# Mutating a minibinder against a bacterial cyclophilin-like protein

The starting design is a 94-residue minibinder that meets its target, a bacterial cyclophilin-like domain-containing protein, through four strands and nearby loops. Every structure and outcome here reflects a computer prediction, not a laboratory measurement.

Target sequence: MKILLKTASTTLAATLLDTPTARDLFAQLPLTLDLNDYAGTEKIAYLPRKLTTHDAPAGSDPELGSVAYYAPWGNLALFYKDFGYSRGLILLGSIEGDAIATLARLPNGKLTLERAGSPSDRSEPDCLGAE

Starting binder: GNVLNRPPKTAEDALALLKESGVDVSHIKSIAIERNEKVLVVHYKGYYVLLADLFGIFQVWVEKEDEVGEFELIFERKSAQKAFNAMVKFLKEQ

Predicted starting complex, target first:
Amino acid sequence: MKILLKTASTTLAATLLDTPTARDLFAQLPLTLDLNDYAGTEKIAYLPRKLTTHDAPAGSDPELGSVAYYAPWGNLALFYKDFGYSRGLILLGSIEGDAIATLARLPNGKLTLERAGSPSDRSEPDCLGAE
Amino acid sequence: GNVLNRPPKTAEDALALLKESGVDVSHIKSIAIERNEKVLVVHYKGYYVLLADLFGIFQVWVEKEDEVGEFELIFERKSAQKAFNAMVKFLKEQ
């Protein structure tokens, strides 16, 4: 599953794992969320509801560029620093390419998540006939 | 004598505070400091109990070890000391 992370000035792509938690996120897209920096190590955005933790591990140790979900708070986390295992942290996937510096510099503000390659959300119905 | 304004920075400091507060530390299976020193995790009997600093709001979360990923908020205040006291109270009641 591939998604796009869009801000006012930046678009990043991420690949999601094929897990119950990641599928639960994917099923809700598109979403517009409020992005903030937490602890100087990650960008976070609260989801409108908690994701399923079915079959999820107890915690994880995210890598740089990981996309994760923190079960206690119900937020996405985008990691640009590495600092060890966290209980309740569920890996969802990773941002494609070398994006760590870009993540670290993202300003607070709106973040739009959407499915990659979904033509229906960009369609102009009056272009070549409607079917 | 100490008034907390944040979660303990080390597992050693956390253990000392819990013992000083009357928690039976022989039931502690592990202590971890997570999320860049923002979250204390105590594995006590059948529970994982978290003391978390969320932008200056201090929370106590409980997870039963056999219900992985199911966190329950049991206490929340702007005072780290009051939240730590709530963690202590929960542990002592188990």
């Amino acid at each position: 599953m591939k998604i796009l992370l869009k801000t006012a000035s930046t678009t990043l792509a991420a690949t999601l794992l094929d897990t119950p938690t990641a599928r639960d996120l994917f099923a809700q897209l598109p979403l517009t969320l409020d992005l903030n920096d937490y602890a100087g190590t990650e960008k976070i955005a609260y989801l409108p509801r908690k994701l399923t933790t079915h079959d999820a591990p107890a915690g994880s140790d995210p890598e740089l560029g990981s996309v994760a979900y923190y079960a206690p708070w119900g937020n996405l986390a985008l990691f640009y620093k590495d600092f060890g295992y966290s209980r309740g942290l569920i890996l969802l996937g990773s941002i494609e390419g070398d994006a760590i510096a870009t993540l670290a510099r993202l300003p607070n503000g709106k973040l739009t998540l959407e499915r990659a390659g979904s033509p229906s959300d960009r369609s102009e119905p009056d272009c070549l006939g409607a079917e | 004598g100490n008034v907390l304004n944040r979660p303990p920075k080390t597992a050693e400091d956390a253990l000392a505070l819990l013992k000083e507060s009357g928690v039976d530390v022989s039931h502690i299976k592990s202590i971890a400091i997570e999320r860049n020193e923002k979250v204390l995790v105590v594995h006590y009997k059948g529970y994982y109990v978290l003391l978390a600093d969320l932008f200056g709001i201090f929370q106590v979360w409980v997870e039963k070890e056999d219900e992985v990923g199911e966190f329950e908020l049991i206490f929340e205040r702007k005072s780290a000391q009051k939240a730590f006291n709530a963690m202590v109270k929960f542990l002592k009641e188990q």

The binder's R35 and E63 form salt bridges with the target's E42 and R87, while its L54, F55 and W61 rest against a largely aromatic surface that includes the target's Y38 and W73. Each mutant is built from and compared with the incumbent, the best design so far.

## E34D, R35I, Y48F and Q59M

What happens when these four mutations arrive together? Predicted binding is greatly reduced. The binder's D34 and F48 preserve their predecessors' contacts, but I35 cannot form the loop's salt bridge to target E42, and M59 loses the hydrogen bond to target W73. Those polar losses are plausible causes, though neither is isolated.

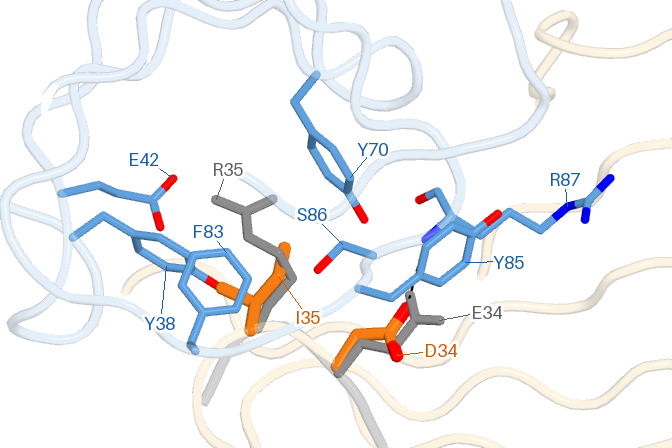
R35I and E34D near target E42, S86 and R87, with old side chains gray, new ones orange and target residues blue. These views use one predicted model apiece and draw its polar contacts as dashes; some don't hold up in repeat predictions, and the text doesn't count them.

## E34M

Can methionine replace the glutamate on the binder's first strand? The mutant ranks far lower. E34 hydrogen-bonds to the backbone of target R87, whereas M34 only lies against target Y85, S86 and R87. Nonpolar contact seems a poor substitute for that bond.

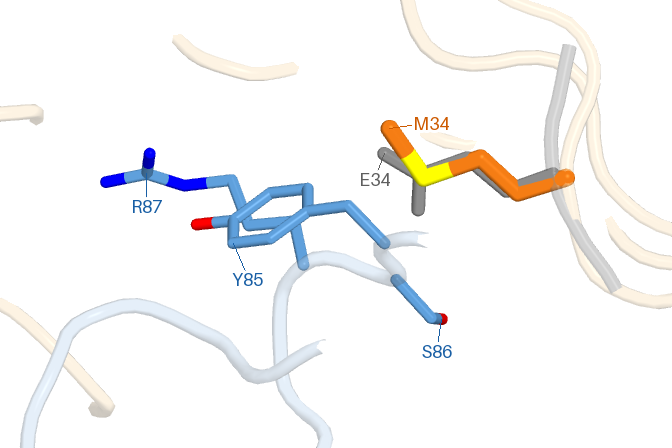
E34M beside target Y85, S86 and R87.

## R35H, L54S and V68P

How does this trio fare? It is expected to hurt binding badly. Binder H35 hydrogen-bonds to target E42 and S86, but the salt bridge is gone. On the third strand, the small S54 keeps target W73 while losing Y38 and Y46, and P68 loosens its loop's contact with target A58. Any of these could contribute.

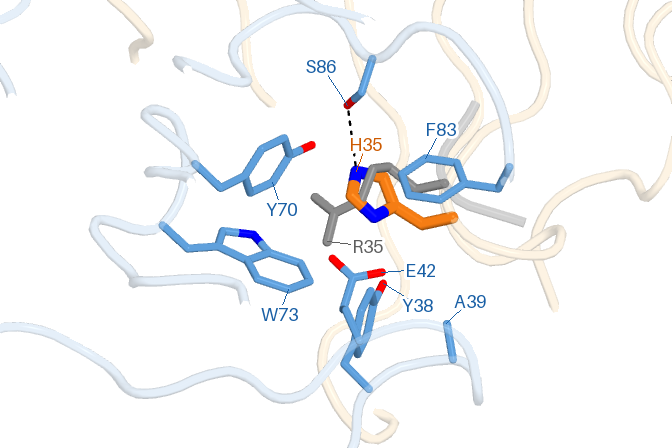
R35H among target Y38, E42, Y70, F83 and S86.

## G69F

What does phenylalanine do in place of this loop glycine? Predicted binding is improved, and the mutant becomes the incumbent. Binder G69 only grazes target T53 and A71. F69 settles against both, along with target A56, P57, A58, G88 and I90. The ring probably helps by covering a mostly nonpolar patch that glycine leaves bare.

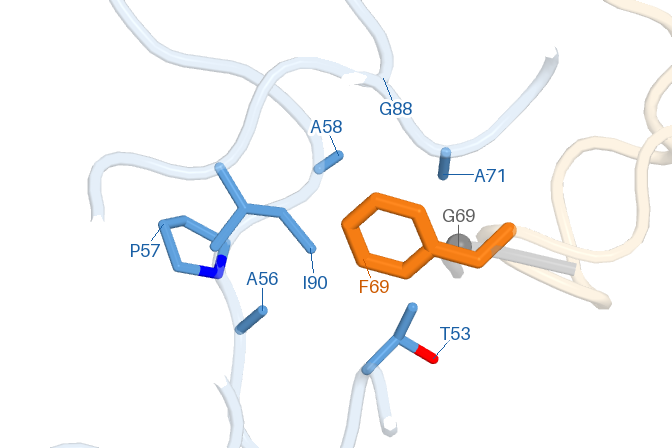
G69F with target T53, A56, P57, A58, A71, G88 and I90.

## N36Q, V39L and D53V

Are two longer side chains and a lost charge tolerated? The mutant ranks far lower, and the model cannot place it reliably. In the incumbent, binder N36 hydrogen-bonds to the backbone of target A39, D53 makes a backbone hydrogen bond with target Y38, and V39 skims target Y38 and Y70. Which of these arrangements suffers is unclear.

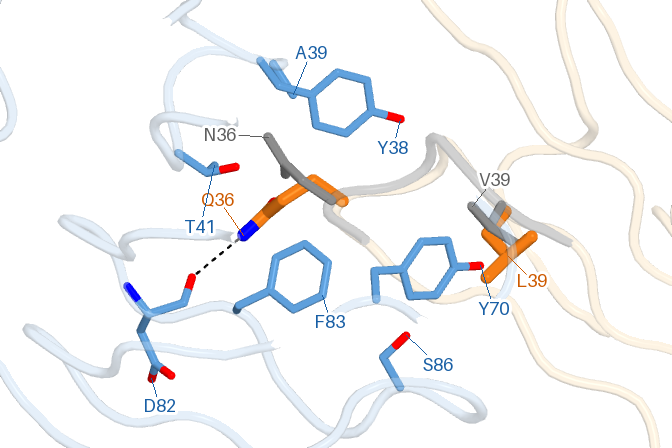
N36Q and V39L near target Y38, A39, T41 and Y70.

## R35K, V39A and Q59F

What follows from this combination? Predicted binding drops sharply, and the binder's position becomes uncertain. Lysine retains the charge that binder R35 offers target E42, though with less reach. Alanine shrinks position 39, and phenylalanine cannot reproduce Q59's hydrogen bond to target W73. Their effects cannot be separated.

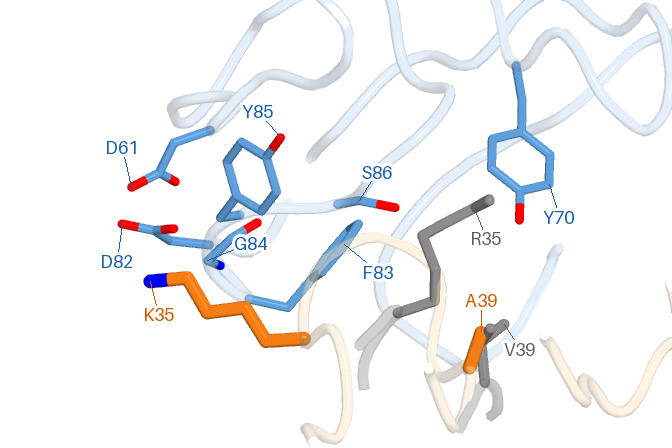
R35K and V39A, laid onto the earlier design's pose, near target Y70, F83 and S86.

## E34Q, L54G and E63L

How does the binder respond to replacing two glutamates and a leucine? It ranks much lower, with no dependable binding arrangement. The mutations neutralize both binder acids that engage target R87 and remove the leucine resting on target Y38 and W73. Glycine may also destabilize its strand.

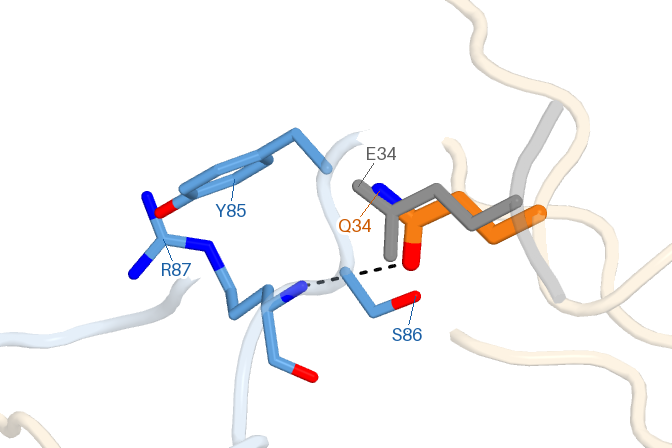
E34Q next to target Y85, S86 and R87.

## L50I

Does leucine's isomer make a difference on the third strand? Predicted binding is reduced. Both side chains only brush target Y70, so the local contacts do not explain it. Binder F71 loses touch with target A71 and G88, hinting at a shift elsewhere, although E34 gains a hydrogen bond to target S86.

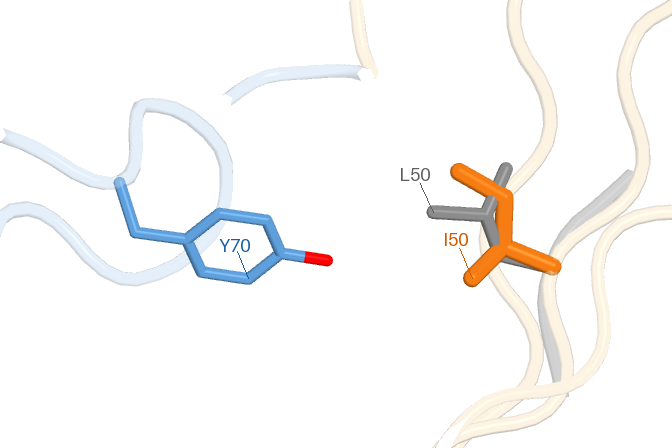
L50I beside target Y70.

## E34Y, D53E, E63R and F69I

Where does this set of four rank? Far below the incumbent, and without a trustworthy pose. Binder E63R puts a positive charge where an acid pairs with target R87, which could cause repulsion. F69I removes the ring covering the patch around target P57, while E34Y and D53E alter two hydrogen-bonding positions.

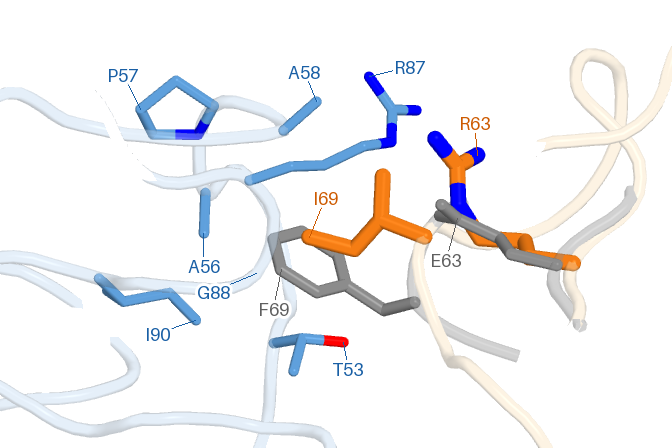
F69I and E63R, laid onto the earlier design's pose, near target P57, A58, R87 and I90.

## W61L

What if the fourth strand's tryptophan becomes leucine? Predicted binding is essentially unchanged, and the incumbent stays. Binder L61 hardly reaches target P72 and W73, which W61 lies against, but binder A52 now meets W73. That may compensate, or the large ring may contribute little.

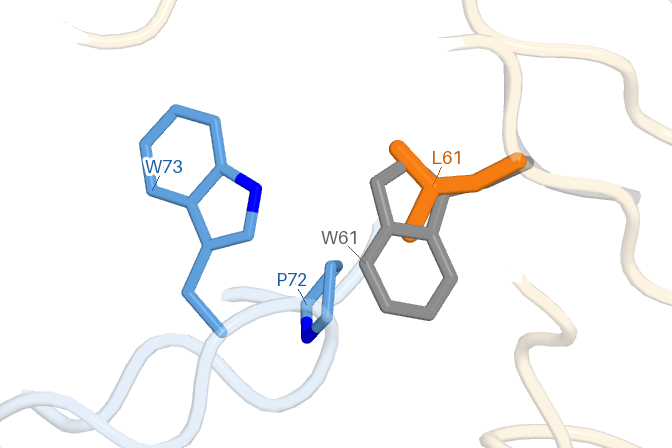
W61L with target P72 and W73.

## L54F, E63M and F69Y

How do two aromatic substitutions and a methionine perform? They are expected to hurt binding severely, and no convincing pose emerges. Binder M63 cannot form a salt bridge with target R87, F54 adds bulk where leucine meets target Y38 and W73, and Y69 brings a hydroxyl to a mostly nonpolar patch. No single cause is established.

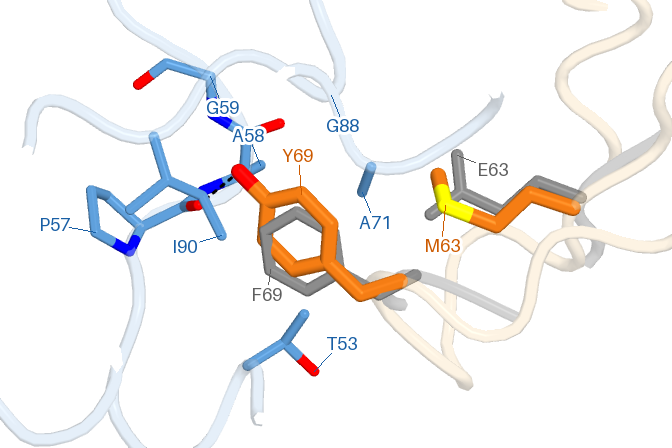
F69Y and E63M, with target T53, P57, A58, A71 and I90.

## E34Y, L50Y and Q59M

What comes of introducing two tyrosines and a methionine? The mutant ranks far lower. Binder Y34 makes no lasting contact with the target, and Y50 only grazes target Y70 and R87. M59 touches target W73 without hydrogen-bonding to it. The bonds lost at binder positions 34 and 59 probably outweigh a few new contacts elsewhere.

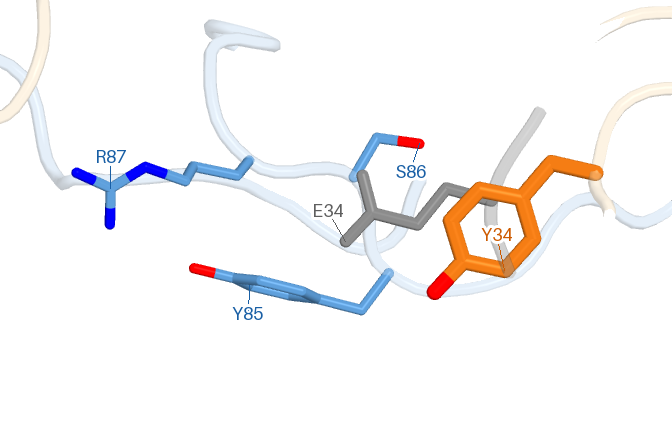
E34Y near target Y85, S86 and R87.

## R6K, V39I and L54R

What is the joint effect of these three? Predicted binding is improved, and all three enter the new incumbent. Binder R54 gives up target Y38 but keeps W73 and hydrogen-bonds to Y46. Arginine suits such a site because its long stem can lie against rings while its tip donates hydrogen bonds. On the second strand, I39 sits more closely against target Y70 than valine does, while position 6 has no stable target contact. Credit belongs to the group.

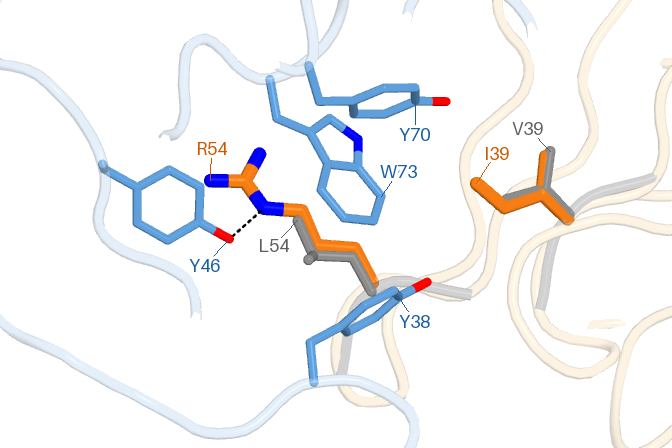
L54R and V39I among target Y38, Y46, Y70 and W73.

## F71Y

Does a hydroxyl on this loop ring matter? The mutant ranks about level with the incumbent and is not kept. Binder Y71 retains target P72 but loses A71 and G88, suggesting that those two contacts are dispensable here.

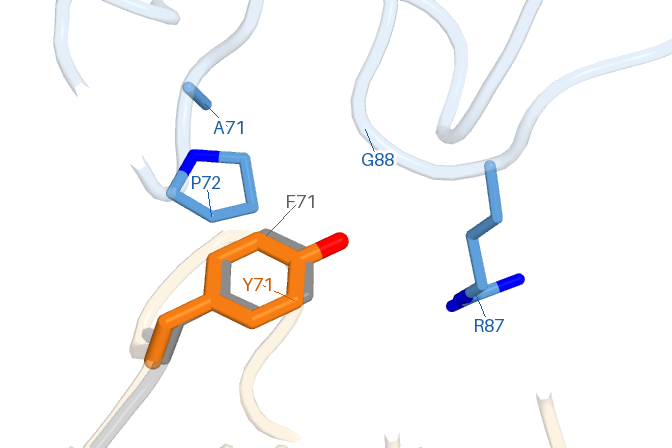
F71Y near target A71, P72, R87 and G88.

## E63L

What does leucine do at this fourth-strand position on its own? Predicted binding is strongly reduced. The salt bridge to target R87 disappears, leaving only a glancing contact. Binder Y48 picks up a hydrogen bond to R87, but this apparently cannot replace the charge pair. The same loss may contribute in the earlier mutants that replace E63.

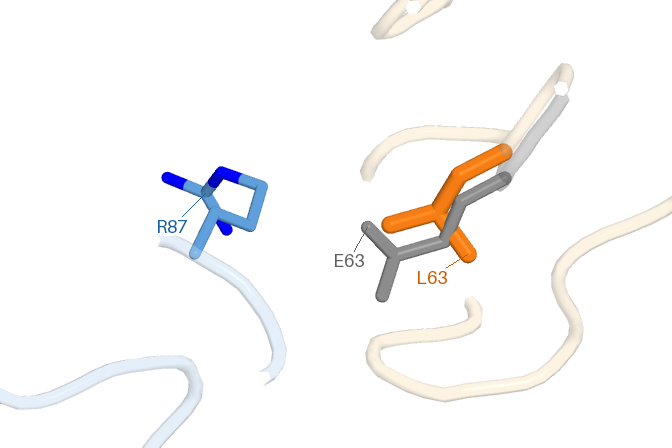
E63L beside target R87.

## R35K, L50H, R54H and F71W

How does this quartet compare with the incumbent? It ranks much lower. Binder K35 keeps the salt bridge to target E42, and H54 still hydrogen-bonds to target Y46, though it no longer lies against the ring. H50 skims target Y70 and R87, W71 trades target A71 and G88 for R87, and I39 loses target Y70. With the main polar links intact, the contacts give no clear reason for so large a drop.

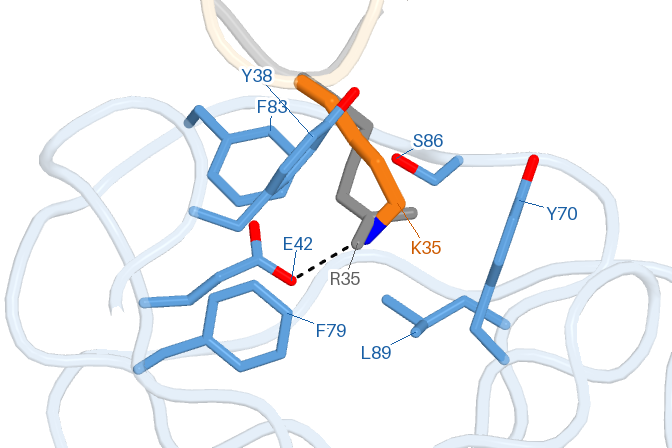
R35K among target Y38, E42, Y70 and F83.

## Q59L

Can leucine stand in for this fourth-strand glutamine? It is expected to hurt binding considerably. Binder L59 cannot hydrogen-bond to target W73 and scarcely touches it. Binder E34 also loses its contacts with target S86 and R87, so glutamine may help position the wider interface.

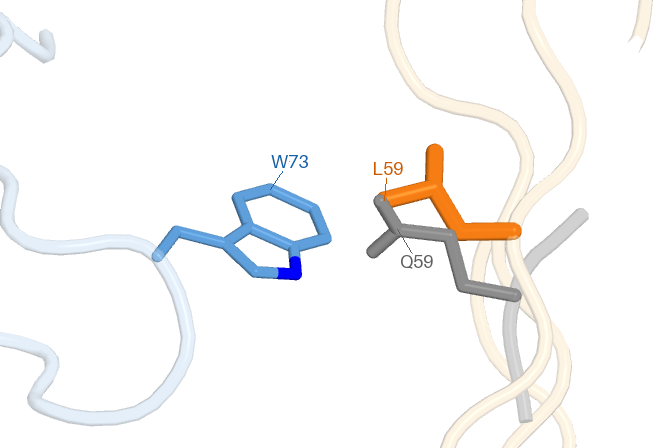
Q59L next to target W73.

## N2S, L50W, F71Y and K82E

What do these four do together? Predicted binding is improved, and the mutant takes over as incumbent. Binder W50 hydrogen-bonds to target Y70 and rests against R87, using a large ring and an NH group that leucine lacks. Y71 touches target A71 and P72, while positions 2 and 82 make no persistent target contact. Binder R35 gains a hydrogen bond to target S86 as E34 loses its bond to the R87 backbone. Since F71Y alone is neutral, L50W is the likeliest contributor, but it is not tested alone.

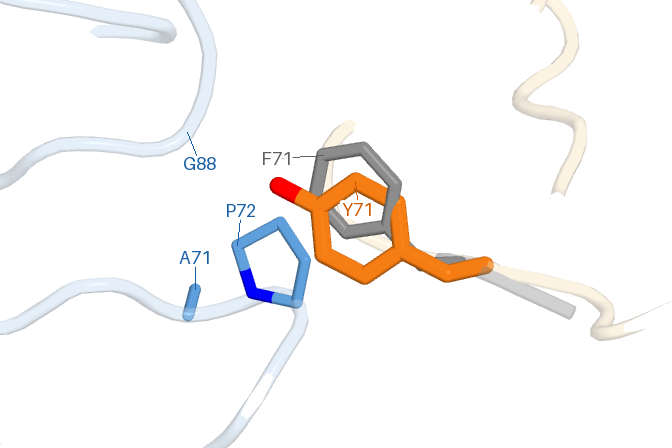
F71Y with target A71, P72 and G88.

## What does this target want from a binder?

The best design carries N2S, R6K, V39I, L50W, L54R, G69F, F71Y and K82E. It ranks far above the start, with a confidently predicted interface.

Final binder: GSVLNKPPKTAEDALALLKESGVDVSHIKSIAIERNEKILVVHYKGYYVWLADRFGIFQVWVEKEDEVFEYELIFERKSAQEAFNAMVKFLKEQ

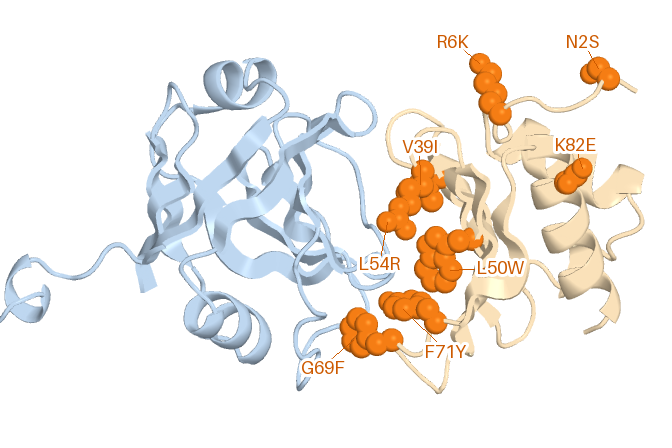
The whole final complex, with the target pale blue, the binder pale orange and side chains that differ from the start as orange spheres.

The predictions favor a set of polar anchors: binder E63 paired with target R87, Q59 hydrogen-bonded to target W73, and E34 bonded to the target's S86–R87 loop. A nonpolar replacement at any one of these sharply reduces predicted binding. Binder R35 opposite target E42 also looks worth keeping, although it is only changed in combination.

Around these anchors, the predictions favor phenylalanine at binder position 69, covering the patch around target P57, A58 and I90. With less direct evidence, they favor long or large hydrogen-bond donors facing the target's tyrosines, namely binder R54 at Y46 and W50 at Y70, along with I39 against Y70. Binder position 61 accepts tryptophan or leucine, and 71 accepts phenylalanine or tyrosine. The changes they argue against most clearly are isoleucine at binder position 50 and trading a polar anchor for nonpolar contact.